# Binding a charged helical surface on the terminase small subunit

The site considered here, on a terminase small subunit, mixes acidic and basic side chains with leucines and aromatic rings. A binder must cover the nonpolar groups while leaving the neighboring charges with either a partner or access to water. The starting design is a 65-residue minibinder that meets this surface mainly with its second and third helices. Every structure and binding effect described here comes from computation, not measurement.

Target sequence: MPYQNFLREGAGSMAKTASNHSKAHMDNMNKKAAAAHKKQTIERIKAFLKQSEEYFDVQDRLEQAYSEAGLANAMRWTVQRLQGDYDYNDGREAEVVEAQVEAFEAGDEEIDDPRCVMSYYVRLAYQRIQEQIDTSPIYQEKGMVTRGIFLNKQKRLGGYQDKQETRQDISVNVTFGDGVDASDFK

Starting binder: SAAADEFIEAVEARAKEDGEGAFKAARRRARRILRRSPSQEAHRLYNRVTREFIIYRERVKRRDQ

The predicted pose of the binder on its target:
């Protein structure tokens, strides 16, 4: 009688099948959780773009300086979270980051690393704060010059500079956007 | 900014014929401007174009459903 053979094969097959079913179930749940997290991050990027621009617009209207803490507060984030998202792209090649940003802006749902895209826009927001420190009359007033010099020495605010020609009349180039091609800027 | 509003209006008018291609071109132009001269105006334009493109894509997606 192949009874032990049936029991051994049946028991082993049943245990192996149950183990494989449980593993497949857990793998499926992990995939769904990861996809949900990516989708949530994508929505946070959209919120960041909107809320950060609202912050900058409010500061402009009130003629008040931009700040790291002000931006974080407007997002209802800690400064540490904002800095963490900034730092996320440290060491990444720009081409890799830009490809993911292009996919995000095209509406692709298969973005490998949405936090990379968040970091890109966070860094742009820091660049915007830095540009105000460098050029705004706010920092030309007596008493604010020292604050501007101090802020320029901060890693995230003073470490980014575009030393290229800042010079061209951007407002002229922007205002003829009636299909005039970008070759005017090359 | 009035310049950004005028630019977006032109892009939206173009999009009636070219669809999302108009926004893709506008985004590339705004990004090039930002790269050459990262002024407050250039930053505002790039953010605005990015947000309007996202809104446009979401609107088209809903319409096609």
């Amino acid at each position: 009688m192949p009874y032990q053979n049936f029991l051994r094969e049946g028991a082993g097959s049943m245990a192996k099948t149950a183990s494989n079913h449980s593993k497949a179930h857990m793998d499926n749940m992990n995939k769904k959780a990861a996809a949900a997290h990516k989708k949530q991050t994508i929505e946070r990027i959209k919120a960041f773009l909107k809320q950060s621009e609202e912050y900058f617009d409010v500061q402009d209207r009130l003629e008040q300086a931009y700040s790291e803490a002000g931006l974080a507060n407007a997002m209802r984030w800690t400064v540490q979270r904002l800095q963490g998202d900034y730092d996320y792209n440290d060491g990444r090649e720009a081409e890799v980051v830009e490809a993911q940003v292009e996919a995000f802006e095209a509406g692709d749902e298969e973005i490998d690393d949405p936090r990379c895209v968040m970091s890109y826009y966070v860094r742009l927001a820091y660049q915007r704060i830095q540009e105000q420190i460098d050029t705004s009359p706010i920092y030309q007033e007596k008493g604010m010059v020292t604050r501007g010099i101090f802020l320029n020495k901060q890693k995230r605010l003073g470490g980014y500079q575009d030393k290229q020609e800042t010079r061209q009349d951007i407002s002229v180039n922007v205002t003829f956007g009636d299909g005039v091609d970008a070759s005017d800027f090359k | 900014s009035a310049a950004a509003d005028e630019f977006i209006e032109a892009v939206e008018a173009r999009a009636k014929e070219d669809g999302e291609g108009a926004f893709k071109a506008a985004r590339r132009r705004a990004r090039r401007i930002l790269r050459r001269s990262p002024s407050q105006e250039a930053h505002r334009l790039y953010n605005r174009v990015t947000r309007e493109f996202i809104i446009y894509r979401e609107r088209v997606k809903r319409r096609d459903q």

Each variant is made from the best design so far and compared with it. Edits always refer to binder residues.

## R32Q/P38E/R44N

R32Q/P38E/R44N is predicted to bind much more weakly, and the model cannot place it reliably. In the starting design, R44 on helix 3 forms a salt bridge with target D60, loop residue P38 rests against target Q127, and R32 has no lasting partner. Losing that bridge or adding an acid near target E131 could hurt, but the effects cannot be separated.

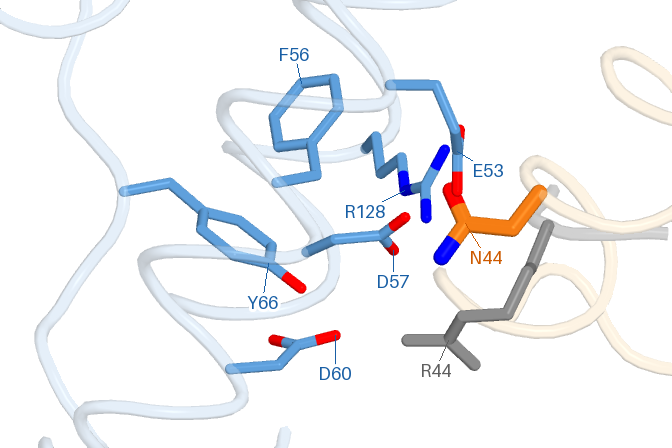
R44N near target D57, D60 and R128, with the variant overlaid on the earlier pose, the old side chain gray, the new one orange and target residues blue. These views use one predicted model apiece and draw its polar contacts as dashes; the description keeps to bonds found in a majority of the models.

## R35E/N47R

R35E/N47R is predicted to weaken binding greatly, leaving no dependable pose. R35 on helix 2 originally grazes target E98, while N47 on helix 3 lies against target E53. A glutamate at 35 might be repelled by E98, and arginine at 47 needs more room, so either edit could contribute.

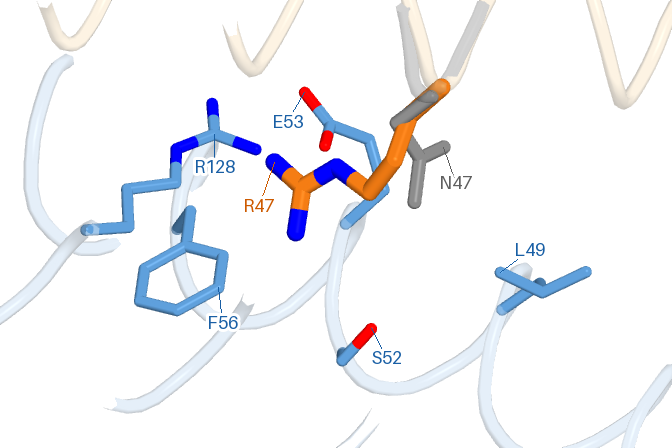
N47R overlaid on the earlier pose, near target L49, E53 and R128.

## I54L

Predicted binding is much weaker with I54L. On helix 3, isoleucine touches target K46 and F104, whereas leucine keeps only F104. The binder shifts, and its K61 loses a salt bridge to target E109. Since the side chains are isomers, the position of the branch probably matters more than hydrophobicity alone.

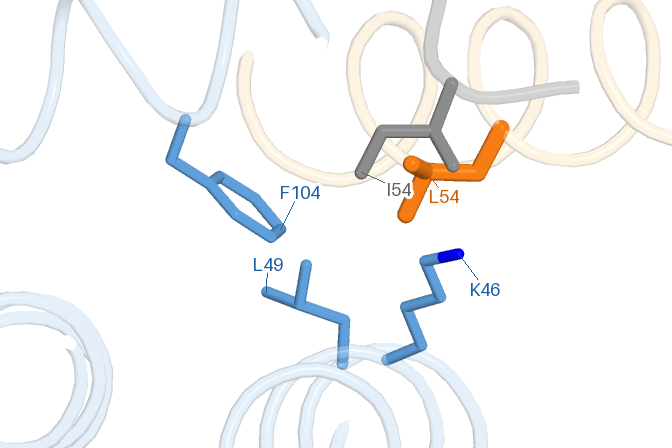
I54L beside target K46, L49 and F104.

## R31W/H43S

R31W/H43S is predicted to be severely damaging, and its placement is uncertain. R31 on helix 2 had paired with target E98 and E102, and H43 on helix 3 had nestled against target L124, Q127 and R128. Tryptophan cannot supply the charge, nor serine the bulk, and either loss is a plausible cause.

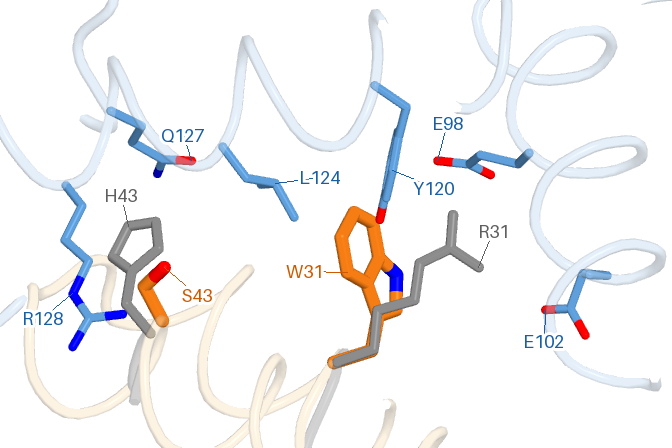
R31W/H43S overlaid on the earlier pose, near target E98, E102, L124 and R128.

## R29N/P38T

R29N/P38T is predicted to diminish binding sharply. Position 29 on helix 2 only skims the target near G179, before and after. Threonine at 38 brushes target Q127 and E131, where proline sat firmly against Q127, and binder N47 leaves target E53 as the pose moves. These modest changes do not fully explain so large a loss.

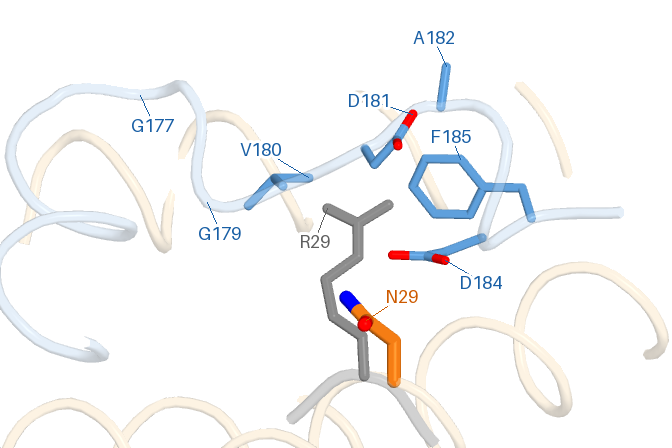
R29N near target G179, V180 and F185.

## R51I

R51I is predicted to bind more tightly and becomes the best design so far. Both side chains lie against target L49 and K50, but isoleucine probably suits this spot on helix 3 better, offering hydrocarbon to the leucine without bringing positive charge near the lysine. In the adjusted pose, binder N47 gains a hydrogen bond to target E53, while binder Q40 loses one to target R128.

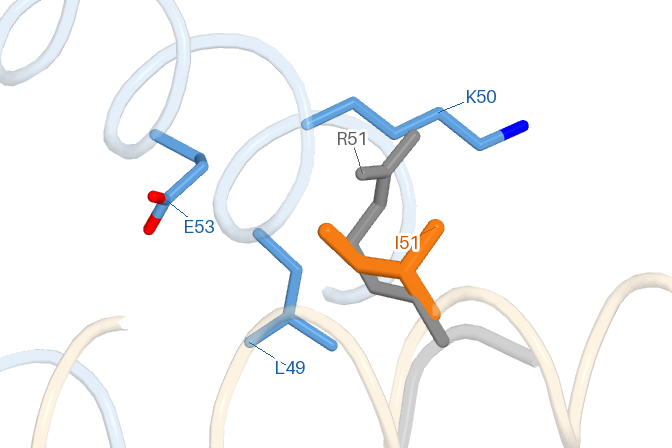
R51I beside target L49, K50 and E53.

## P38N

P38N is predicted to be tolerated, with no clear gain, and is not kept. Proline in this loop now only grazes target E131 and Q161, and asparagine is similarly loose beside Q127 and E131. Changes elsewhere may cancel: binder L34 gains contact with target L124, while binder Y46 loses its hydrogen bond to target Y120.

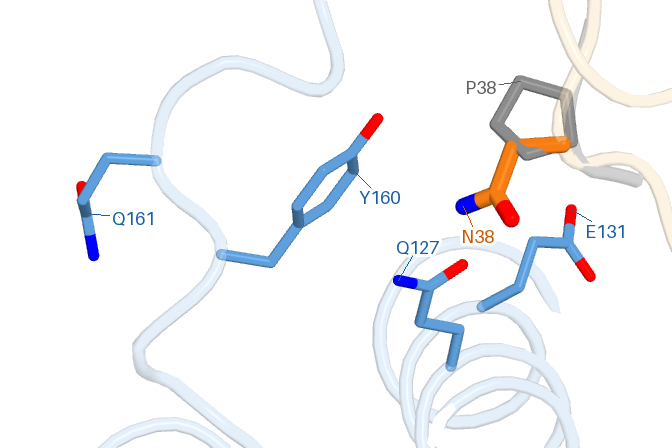
P38N near target Q127, E131 and Q161.

## P38A/A42K

With P38A/A42K, predicted binding is far weaker and no trustworthy pose emerges. P38 had only glancing contacts, and A42 on helix 3 had no persistent ones, so lost contacts explain little. Since proline is replaceable by asparagine, suspicion leans toward the long, charged lysine, though neither edit is tested alone.

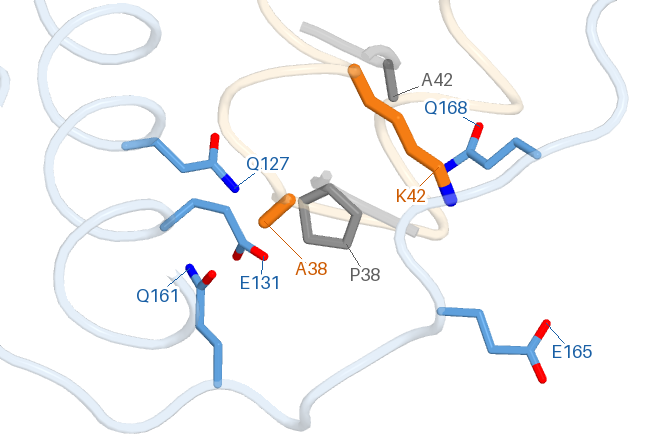
P38A/A42K overlaid on the earlier pose, near target Q127, E131 and Q168.

## H43F/R57A

H43F/R57A is predicted to weaken binding. Phenylalanine retains the histidine's contacts with target Q127 and R128 and adds E131. Farther along helix 3, alanine gives up the arginine's hydrogen bond to the backbone of target A106 and scarcely reaches A106 or G107. That is the more visible loss, but a nonpolar ring among polar neighbors may also carry a cost.

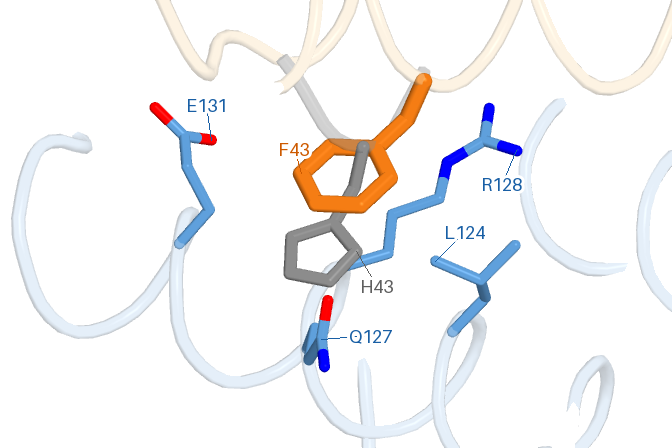
H43F among target L124, Q127, R128 and E131.

## I51V

I51V is predicted to bind more weakly. Valine still meets target L49 and K50, but the pose moves and binder T50 loses contact with target E105. With one carbon fewer, valine probably fills the space less completely. The position seems to need sufficient size as well as nonpolar character.

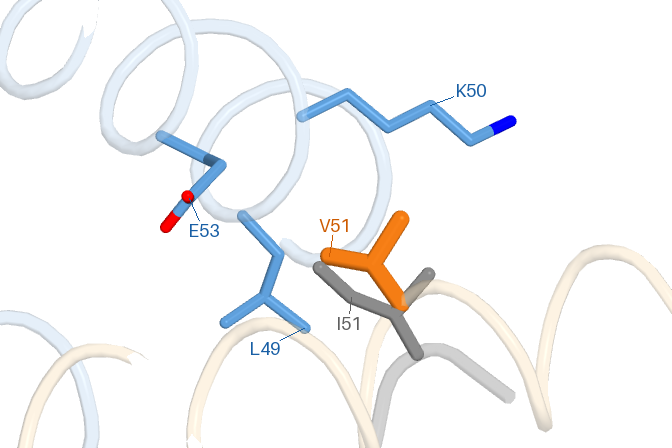
I51V beside target L49, K50 and E53.

## A10V

A10V leaves predicted binding essentially unchanged and is set aside. Neither residue at this helix 1 position holds a contact with the target. As the binder resettles, its R29 gains a salt bridge to target D184 and its R44 loses one to target E53, perhaps an even exchange.

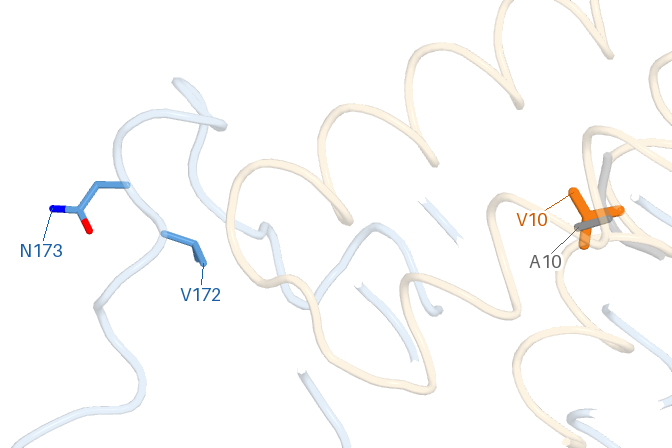
A10V with target V172 and N173.

## R29Y/P38G/N47R

R29Y/P38G/N47R is predicted to strengthen binding, and all three edits are carried forward. Tyrosine at 29 lies against target F185, where arginine had merely brushed T175. Glycine at 38 stays peripheral. Arginine at 47 trades the asparagine's hydrogen bond to target E53 for bonds to target S52 and the L49 backbone, while lying along L49 and E53.

These gains apparently outweigh its proximity to the positive target R128 and the loss of binder R44's bridges to target E53 and D57. No edit can take sole credit, but N47R is evidently acceptable here despite its earlier result alongside R35E.

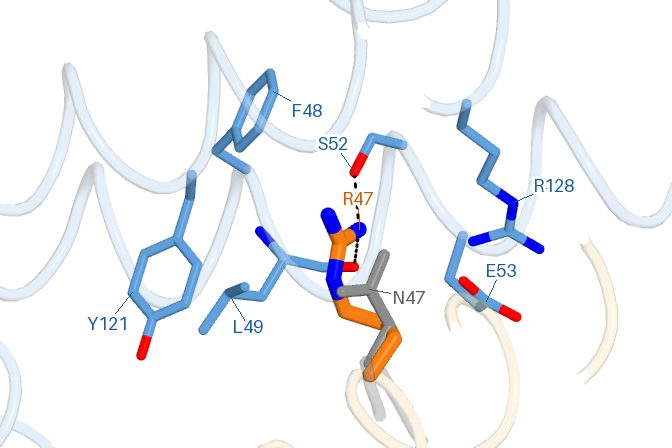
N47R among target L49, S52, E53 and R128.

## R35E/S39T/H43F

R35E/S39T/H43F is predicted to be highly damaging, with no credible pose. Beforehand, R35 has no steady partner, loop residue S39 skims target E131, and H43 sits against target L124, Q127 and R128. Both variants containing R35E lose their pose, which suggests that an acid is unwelcome near target E98. However, H43F also appears in an earlier weakened variant and may share responsibility.

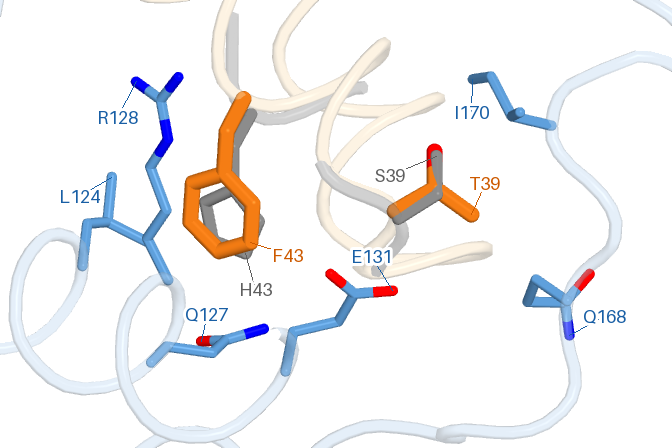
S39T/H43F overlaid on the earlier pose, near target L124, R128, E131 and I170.

## K24R/R27V

K24R/R27V is predicted to boost binding and becomes the best design so far. On helix 2, arginine at 24 just reaches target A106, where lysine had no regular contact. Valine at 27 stays against target E105 but gives up the arginine's salt bridge.

In the shifted pose, binder R31 takes over E105, binder R28 pairs with target E102, and binder A26 meets target F185. Thinning a crowded group of arginines may let the others pair better, although neither edit is isolated.

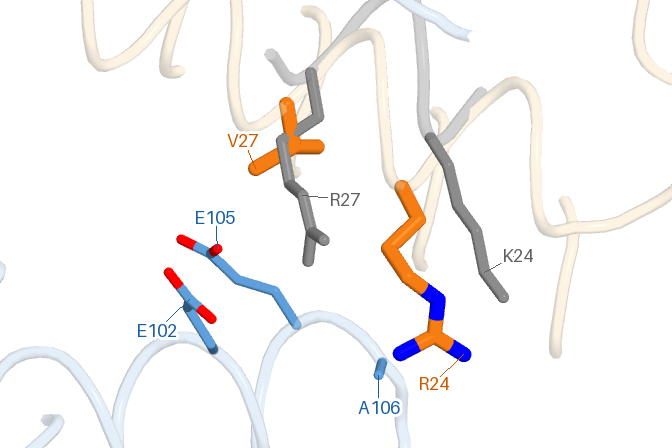
K24R/R27V near target E102, E105 and A106.

## R31K

Predicted binding is about the same with R31K, so arginine stays. Lysine preserves the salt bridge to target E105 but not that to E102, and binder R28 also lets go of E102. A positive charge that reaches E105 appears sufficient here.

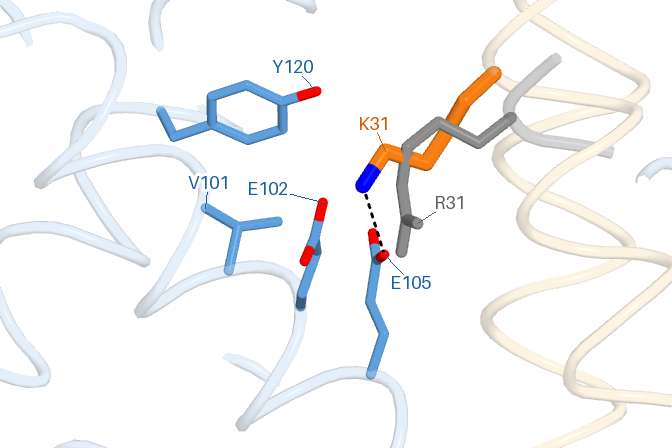
R31K near target E102, E105 and Y120.

## A3P/S39T

A3P/S39T is predicted to be tolerated without benefit and is not retained. Proline near the start of helix 1 grazes target V174, which alanine did not steadily contact. Threonine at 39 keeps the serine's light touch on target E131 and adds one on I170. S39T therefore seems an unlikely cause of the loss with R35E/S39T/H43F.

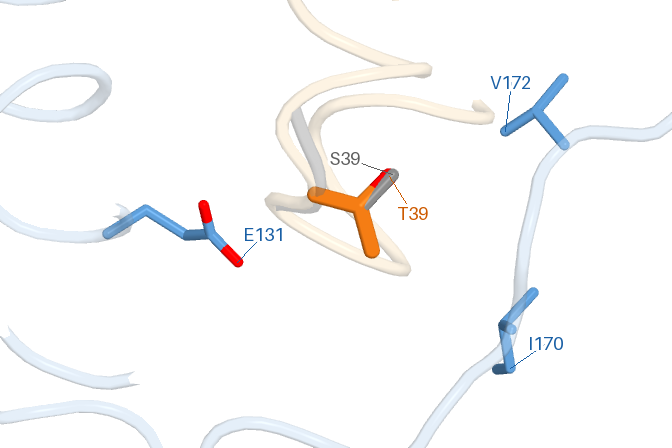
S39T near target E131, I170 and V172.

## D18S/R31Y/E41I

D18S/R31Y/E41I is predicted to bind far more weakly, and the model finds no convincing placement. D18 on helix 1 and E41 on helix 3 had only marginal contacts, with target K186 and V172 respectively, whereas R31 bridged target E102 and E105. Losing that charge is the likeliest cause, consistent with the tryptophan and lysine variants, though neither aromatic edit is tested alone.

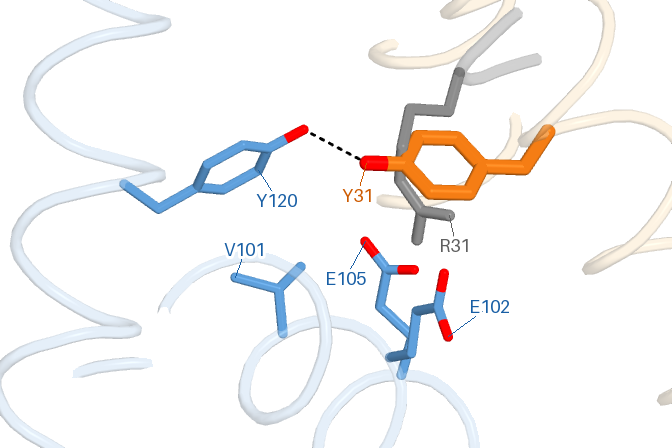
R31Y overlaid on the earlier pose, near target E102, E105 and Y120.

## A10S/Q40F/A42M

A10S/Q40F/A42M is predicted to diminish binding greatly. Positions 10 and 42 have no stable target contact before or after. Q40 on helix 3 had hydrogen-bonded to target Y66 and the R128 backbone, while phenylalanine only leans on target E131. The shifted binder also loses contacts between its A25 and A26 and target F185. The missing hydrogen bonds offer the clearest explanation, but the other edits may contribute.

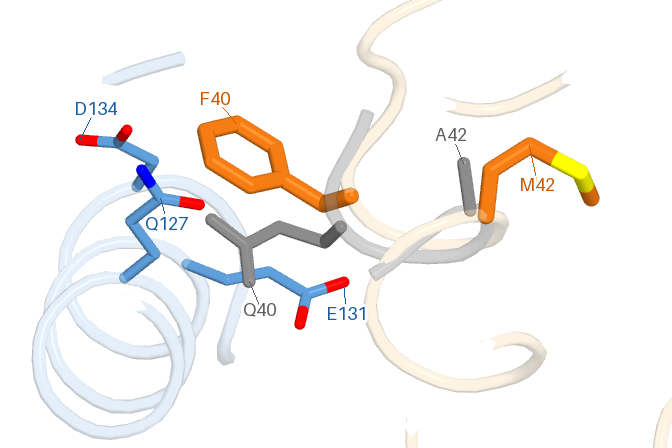
Q40F/A42M near target Q127, E131 and D134, with the old binder overlaid on the new pose.

## The resulting design

The best design overall carries K24R/R27V/R29Y/P38G/N47R/R51I. It is predicted to bind much more tightly than the starting design, and its interface is modelled with confidence.

Final binder: SAAADEFIEAVEARAKEDGEGAFRAAVRYARRILRRSGSQEAHRLYRRVTIEFIIYRERVKRRDQ

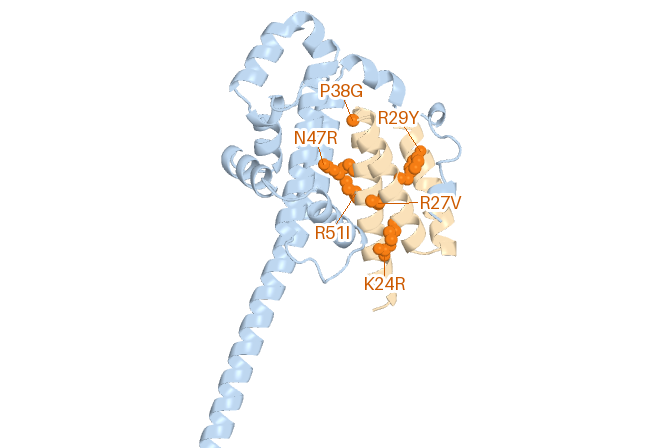
The whole final complex, with the target pale blue, the binder pale orange and side chains that differ from the start as orange spheres.

## What this target wants from a binder

On helix 2, the predictions favor positive side chains facing target E98, E102 and E105. Binder R28, R31 and R35 supply them, and lysine also serves at 31. Beside them, valine at 27 is favored together with arginine at 24. Binder V11, A25, A26 and Y29 provide nonpolar contact with the target segment from V180 to F185.

On helix 3, the clearest evidence favors isoleucine at 51, against target L49 and K50, and at 54, against target K46 and F104. Polar groups appear useful around them: binder Q40 bonds to target Y66 and R128, R47 to S52 and the L49 backbone, and R57 to the backbone near A106. Binder R44 and E58 pair with target D60 and K46, while binder H43 and the unedited Y46 cover target L124. Positions 3, 10, 38 and 39 accept some substitution.

The predictions argue against valine or arginine at 51 and leucine at 54. Less certainly, because these edits come in combinations, they disfavor aromatic rings at 31 and 40, an acid at 35, larger residues at 42, and replacing H43, R44 or R57.